# Nanobody substitutions against a phage gp6-like head-tail connector protein

A lone tryptophan closes the chain of the target, a phage gp6-like head-tail connector protein from Erysipelotrichaceae. Its large, flat ring belongs to a terminal loop, next to a helical surface that mixes charged and nonpolar side chains. The binder is a nanobody (VHH). All structures and effects on binding described here are computed, and none is measured.

Target sequence: MDKILEKVKVALRIKNSTAYDDEIETYIRACLYDLDRLNIVYEPDDPEDEIITCIICYVKSKFGSGNESYKESMKAAYRDLRMAIFLDKSHRW

Starting nanobody: QVQLVETGGGLVQPGGSLRLSCTASGFTFEDYPMTWYRQAPGKQRELVAVILRDPSITNYTDSVRGRFTISRDNTKNMVYLQMNSLKPEDTAVYYCNVEDYDSWGQGTQVTVSS

Here is the predicted structure of the unmutated complex.
Amino acid sequence: MDKILEKVKVALRIKNSTAYDDEIETYIRACLYDLDRLNIVYEPDDPEDEIITCIICYVKSKFGSGNESYKESMKAAYRDLRMAIFLDKSHRW
Amino acid sequence: QVQLVETGGGLVQPGGSLRLSCTASGFTFEDYPMTWYRQAPGKQRELVAVILRDPSITNYTDSVRGRFTISRDNTKNMVYLQMNSLKPEDTAVYYCNVEDYDSWGQGTQVTVSS
């Protein structure tokens, strides 16, 4: 979790605050649950870059107040990345 | 309410071709990747092909790669599966699917008789 949280916070441009850590971790866990539902295999403590990119899109679709159009764009990107990974044999059990 | 309706199945000889169609409704079709699955008698449903929102981005399970082509028409809310060089092991009920919804049509039967 800690490595994933750090990478996601960098992508969200959060550098010197822990104020949102619990909320962001909740979104990360929800994303990982959705990937696990599809039997996508990844390194749990230090996931591969394509898994991290997928998590970042998911979290961006949820995190913060503001532009719903941007959030929908991130959610659509998440759906695409998730399905691209789903067919990748290196991430299937 | 999400609805998926598959058509175009039938009986074909080995080496033959079929084109499956799927009409989708009840969601913003162009915002979702689409998939084809198949289920042979006594087997689990297996993934066949995926197409992303960008229709040029596709992938296939190894057993159909080079023989099957997935495509989509966002103006008609349709996804297609062109199946060439059919083999007896392709015999199954074929389903289209959108993974974000737990909704399945009746499927369309493809039978490849040797």

Residues are numbered sequentially along each chain, without an antibody numbering scheme. Every substitution is in the nanobody, and each trial is compared with the parent sequence, meaning the best design up to that point. The first parent is the starting nanobody, which cannot be placed on the target with confidence.

## Trial 1: D100Y

With D100Y in CDR3, the nanobody is predicted to bind more weakly. The substitution trades a small, negatively charged side chain for a neutral aromatic ring. Neither sequence settles into a reliable pose, so no particular contact can account for the drop.

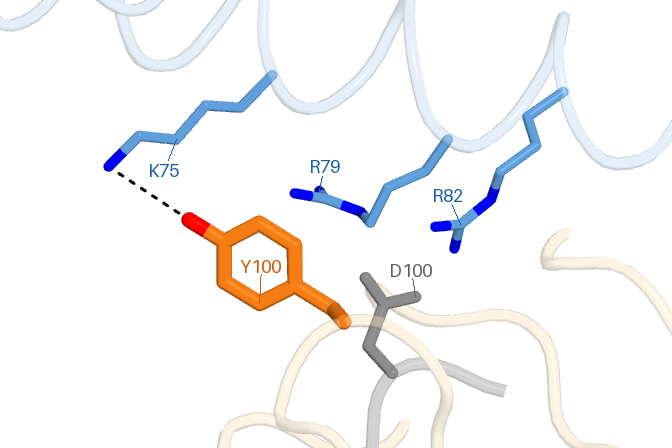
D100Y is shown with target K75, R79 and R82, with the old side chain in gray, the new one in orange and the target's residues in blue. In every panel, a dashed line is a polar contact in that particular model; the discussion ignores those that don't recur across predictions.

## Trial 2: L52H

Computed binding goes down with L52H in CDR2. Histidine puts a polar ring where leucine offers only hydrocarbon. The binding geometry is uncertain both before and after, leaving the cause open, and the parent keeps L52.

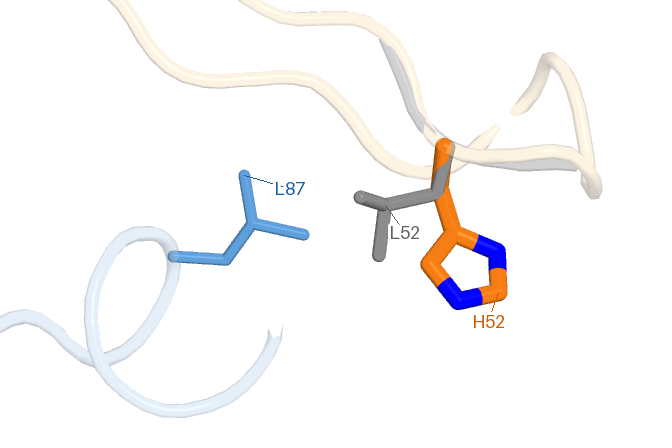
L52H is shown near target L87, with the old binder laid onto the new pose.

## Trial 3: R53K/N59E

The CDR2 pair R53K/N59E is computed to be unfavorable. Lysine keeps the positive charge of arginine but has fewer hydrogen-bond donors, while glutamate adds a negative charge. There is no dependable interface to inspect, and the two effects cannot be separated.

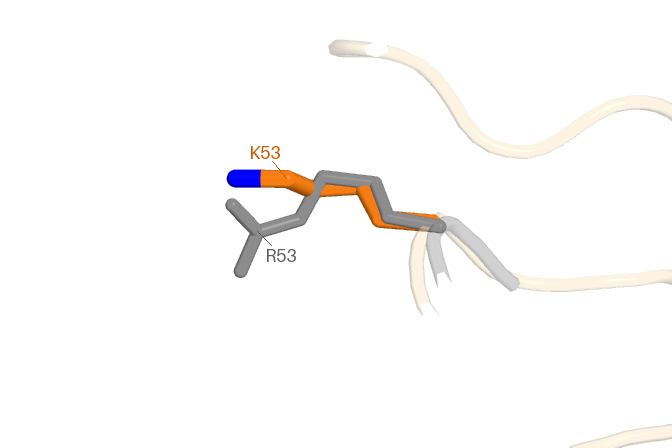
R53K is shown with the old binder laid onto the new pose, where no target residue is close enough to be drawn.

## Trial 4: P33S/V50I

Combining P33S in CDR1 with V50I in CDR2 gives a nanobody predicted to bind more weakly. Serine relaxes the backbone constraint of proline, and isoleucine is one carbon larger than valine. The pose remains unresolved, so contacts offer no explanation.

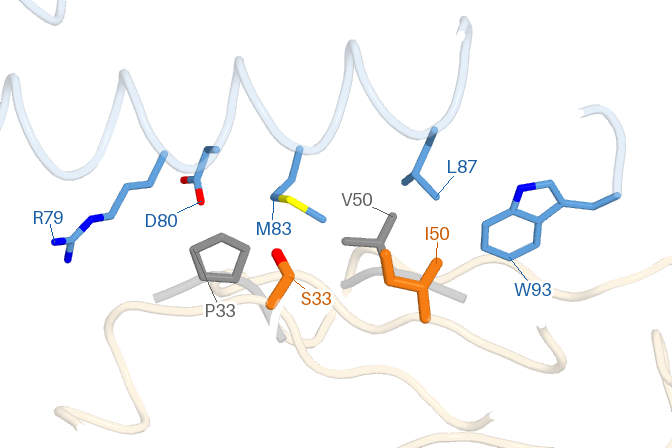
P33S/V50I is shown with target R79, D80, M83, L87 and W93.

## Trial 5: R53K/D100Y

When R53K in CDR2 joins D100Y in CDR3, computed binding goes down. D100Y is already unfavorable alone, so this says little about the lysine. Once more the placement is too uncertain to interpret, and the starting sequence remains the parent.

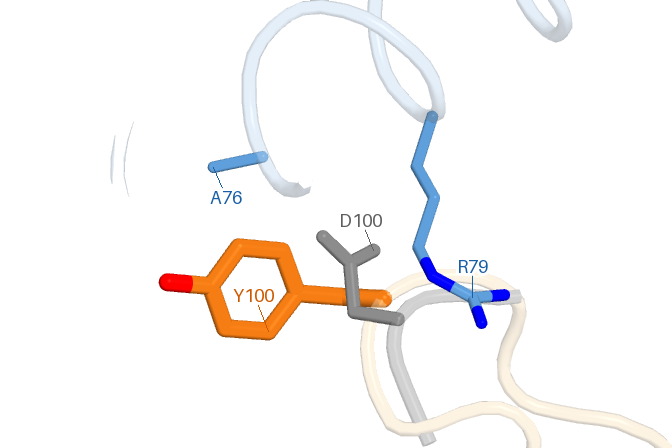
D100Y is shown with target A76 and R79, with the old binder laid onto the new pose.

## Trial 6: I57R/N59T

The nanobody carrying I57R/N59T, both in CDR2, is predicted to bind more tightly. A credible pose now emerges, in which the nanobody's T59 rests against target L87 and its R57 just grazes target A84.

Threonine has a methyl group that asparagine lacks, which plausibly suits a leucine neighbor. Arginine replaces a hydrophobic side chain with one that is comfortable in water. Either could contribute, and neither is tested alone. Both enter the parent sequence.

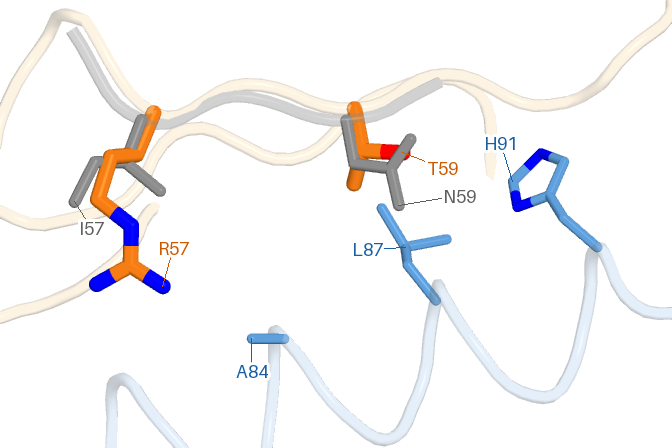
I57R/N59T is shown with target A84, L87 and H91.

## Trial 7: R53I

R53I in CDR2 is computed to be unfavorable. In the parent, R53 lies against target A76 and D80, forming both a salt bridge and a backbone hydrogen bond with D80. With isoleucine, the model no longer finds a trustworthy pose.

Isoleucine has neither the reach nor the charge to pair with an aspartate, so loss of the salt bridge is a likely cause. R53 stays.

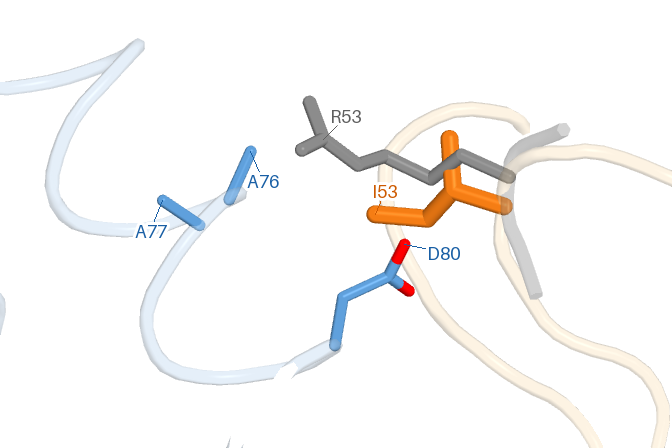
R53I is shown with target A76, A77 and D80.

## Trial 8: L52Y

Computed binding goes up sharply with L52Y in CDR2. The leucine contacts only target D80, whereas the tyrosine spreads across D80, M83 and A84. These target residues lie about a helical turn apart, and a broad ring appears well suited to covering the methionine and the low surface left by the alanine. The smaller, more polar histidine brings no such benefit in trial 2, although that parent has no defined pose.

The interface also adjusts elsewhere. Nanobody D31 gains a backbone hydrogen bond to target R79, and framework L47 meets target W93. Nanobody R53 gives up its backbone hydrogen bond to target D80 and bonds to the backbone of target A76, while nanobody E99 loses a salt bridge with target R37. The gain may therefore reflect a better overall seating as well as the ring itself. Y52 is carried forward.

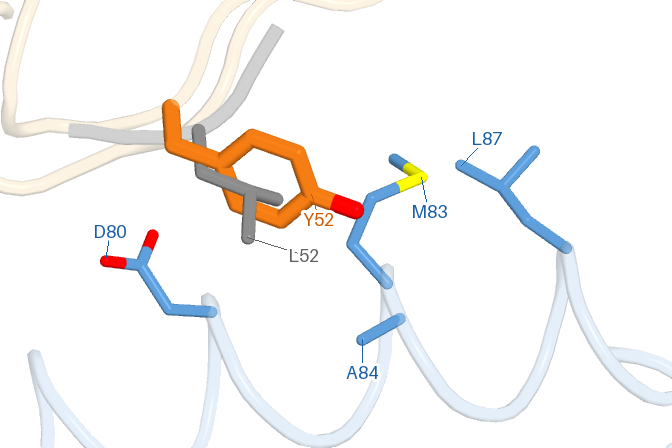
L52Y is shown with target D80, M83, A84 and L87.

## Trial 9: Y32F/T59L

Y32F in CDR1 together with T59L in CDR2 is predicted to bind much more weakly. The parent's Y32 leans against target R79 and hydrogen-bonds to it. Phenylalanine preserves the packing but, lacking the hydroxyl, loses the bond. Meanwhile the parent's T59 sits against target L87 and W93, and leucine in its place only brushes L87.

A larger hydrophobic side chain thus makes less contact here, perhaps because its shape fits poorly. Both positions lose something, and the penalty cannot be assigned to either. The parent is unchanged.

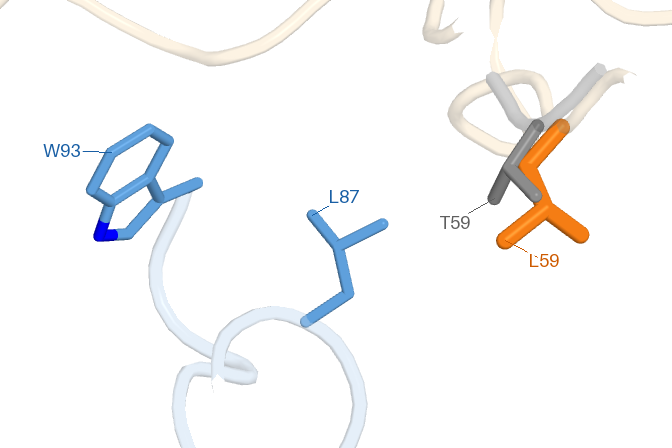
T59L is shown with target L87 and W93.

## Trial 10: Y52K/T59V

The CDR2 combination Y52K/T59V is computed to be strongly unfavorable. The parent's Y52 covers target D80, M83 and A84, and its T59 adjoins target L87 and W93. The variant has no reliable placement.

Lysine might seem a natural partner for target D80, but a flexible, charged chain is probably a poor substitute for a ring over methionine and alanine. Valine keeps the shape of threonine while removing its hydroxyl, and its share of the loss is unknown. Neither is kept.

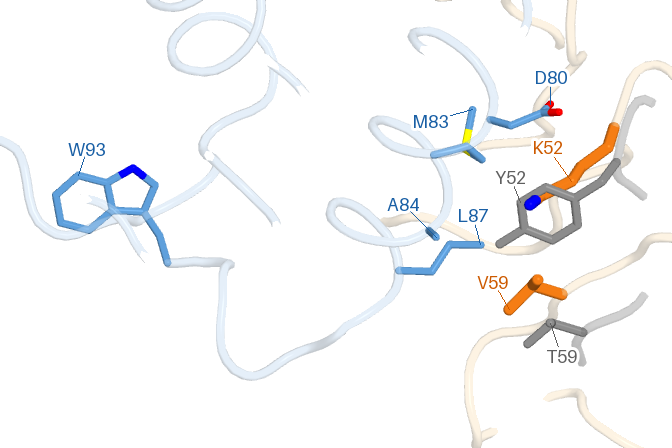
Y52K/T59V is shown with target D80, M83, A84, L87 and W93.

## Trial 11: Y32W/Y52R

Computed binding goes down steeply with Y32W in CDR1 and Y52R in CDR2. Both replaced tyrosines have clear roles in the parent, Y32 against target R79 and Y52 across target D80, M83 and A84. Without them the pose becomes uncertain.

Tryptophan is bulkier than tyrosine and lacks its hydroxyl, while arginine again brings charge to a partly nonpolar patch. The result agrees with trials 9 and 10, though none of these isolates a single position. Both tyrosines stay.

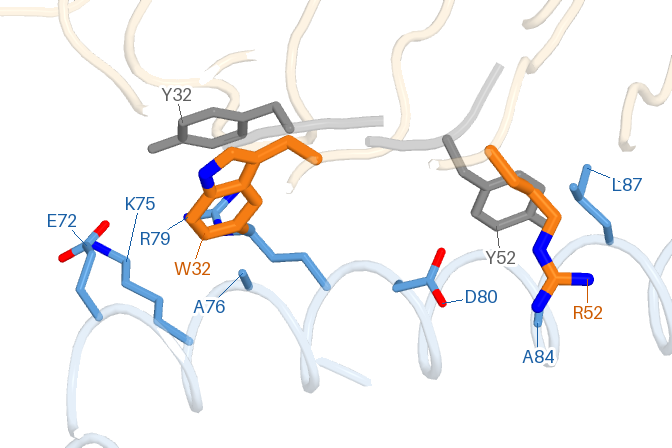
Y32W/Y52R is shown with target E72, K75, A76, R79, D80, A84 and L87.

## Trial 12: R53Y/E99W

A nanobody with R53Y in CDR2 and E99W in CDR3 is predicted to bind far more weakly. In the parent, R53 lies along target A76 and D80, hydrogen-bonding to the backbone of the first and forming a salt bridge with the second. Nanobody E99 touches target M83 and makes a backbone hydrogen bond to target R37. The variant cannot be docked with confidence.

Like isoleucine in trial 7, tyrosine removes the charge facing target D80. Tryptophan may also be too large for position 99, but this pair cannot establish that. The parent stands.

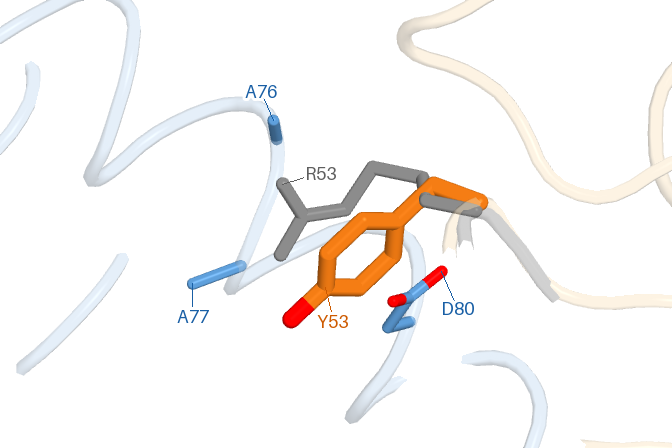
R53Y is shown with target A76, A77 and D80, with the variant laid onto the earlier design's pose.

## Trial 13: T59S/E99I

T59S in CDR2 with E99I in CDR3 is computed to be favorable. Serine retains the contact with target W93 but lets go of target L87. Isoleucine keeps the backbone hydrogen bond to target R37 and the contact with target M83, and adds packing against target L38.

The parent's E99 has had no salt bridge with target R37 since trial 8, so a hydrocarbon side chain may be a better match for the neighboring leucine and methionine. That is an inference, since the serine arrives at the same time. Both substitutions pass into the parent sequence.

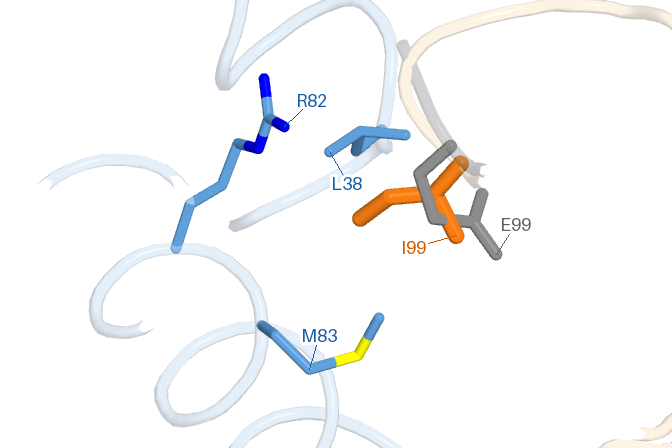
E99I is shown with target L38, R82 and M83.

## Trial 14: T35E

With T35E in CDR1, computed binding goes down by a wide margin. The parent's T35 fits against target M83, and the glutamate variant loses the well-defined pose. Other nanobody side chains also crowd around this methionine, so a longer, charged residue probably costs both room and contact with water. T35 is retained.

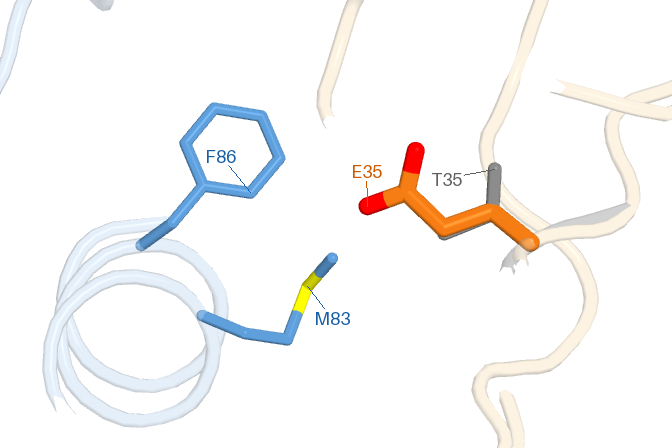
T35E is shown with target M83 and F86, with the variant laid onto the earlier design's pose.

## Trial 15: D100Q

D100Q in CDR3 leaves computed binding about the same. The pose, however, is different. The parent's D100 forms salt bridges with target R79 and R82, whereas Q100 rests on target I56 and makes backbone hydrogen bonds to target K60 and Y70.

Because the nanobody has moved, the tie does not show that glutamine can stand in for aspartate at the original site. The parent keeps D100.

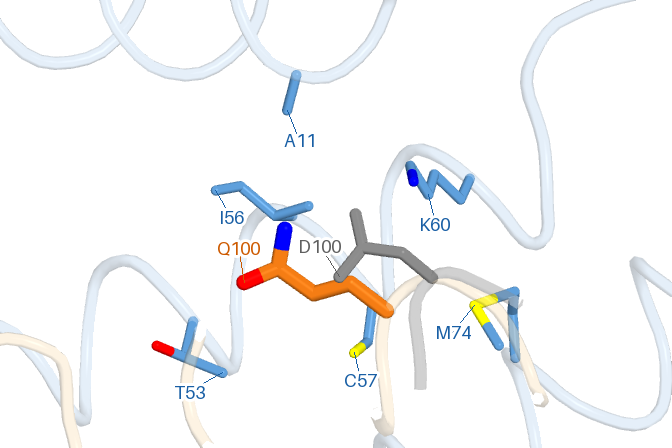
D100Q is shown with target A11, T53, I56, C57, K60 and M74, with the old binder laid onto the new pose.

## Trial 16: D100N

The D100N variant is predicted to bind much more weakly. Asparagine is nearly the same size as aspartate but is neutral, so it cannot maintain the salt bridges from CDR3 to target R79 and R82. No convincing pose remains.

Neither amide preserves the parent's arrangement, which suggests that the negative charge helps hold this pose. The contacts do not explain why only glutamine finds a comparable alternative. D100 stays.

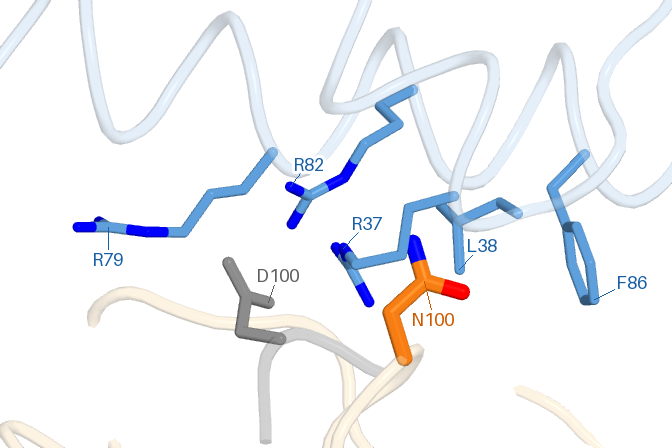
D100N is shown with target R37, L38, R79, R82 and F86, with the variant laid onto the earlier design's pose.

## Trial 17: S59G

S59G in CDR2 is computed to be unfavorable. Serine lies against target W93, while glycine makes only glancing contact with it. Removing the side chain probably leaves the tryptophan less well covered and may also loosen the nanobody backbone. The parent keeps S59.

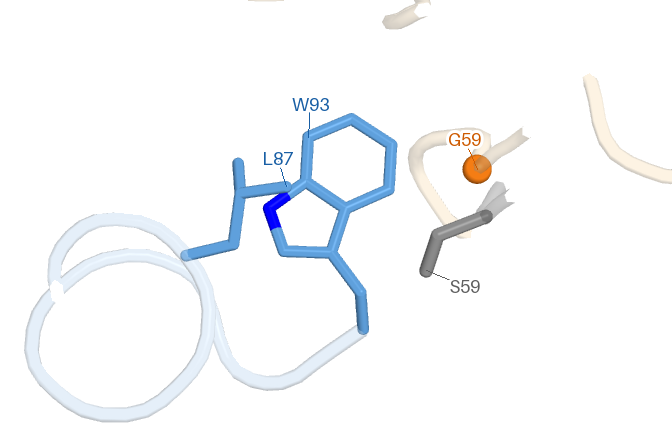
S59G is shown with target L87 and W93.

## The best design and what the target favors

The best design is the sequence from trial 13, which differs from the start by L52Y/I57R/N59S/E99I. It is predicted to bind far more tightly than the starting nanobody, and its interface is modelled with confidence.

Final nanobody: QVQLVETGGGLVQPGGSLRLSCTASGFTFEDYPMTWYRQAPGKQRELVAVIYRDPSRTSYTDSVRGRFTISRDNTKNMVYLQMNSLKPEDTAVYYCNVIDYDSWGQGTQVTVSS

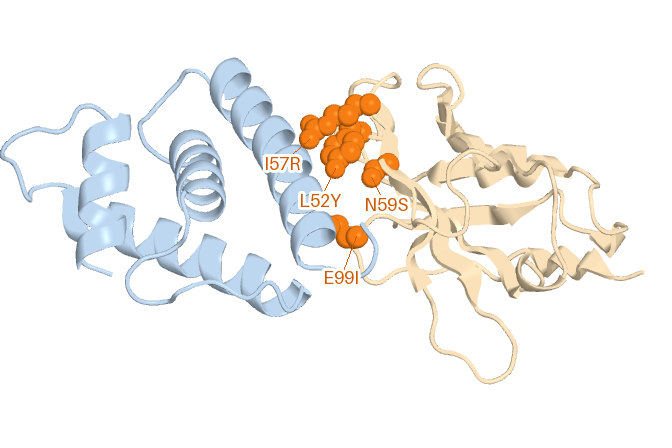
The whole final complex is shown with the target in pale blue, the binder in pale orange and the side chains that differ from the start as orange spheres.

The predictions favor a nonpolar center built around target M83, which is contacted by nanobody P33, T35, V50, Y52 and I99. Tyrosine at position 52 has the clearest support, giving a large computed gain on its own as it covers target D80, M83 and A84. Position 35 prefers compact, neutral threonine to glutamate. Isoleucine at 99 extends the packing to target L38, although it is tested only alongside S59.

Around that center, the predictions favor complementary polar groups. Nanobody R53 supplies a positive charge for target D80, and nanobody D100 supplies a negative one for target R79 and R82. Target R79 also hydrogen-bonds with nanobody Y32 and, through a backbone bond, with D31.

Toward the end of the target chain, nanobody L47 and V50 meet L87 and W93, with nanobody S59 and T61 also lying against the tryptophan. Position 59 appears to suit a small hydroxyl-bearing side chain, serine or threonine, rather than glycine. Nanobody R57 is absent from the final contacts, and its contribution is unresolved.

The predictions argue against placing glutamate at position 35 or removing the charge at 53 or 100. Less directly, from paired substitutions, they also discourage a positive charge at 52, replacement of Y32 and a leucine at 59.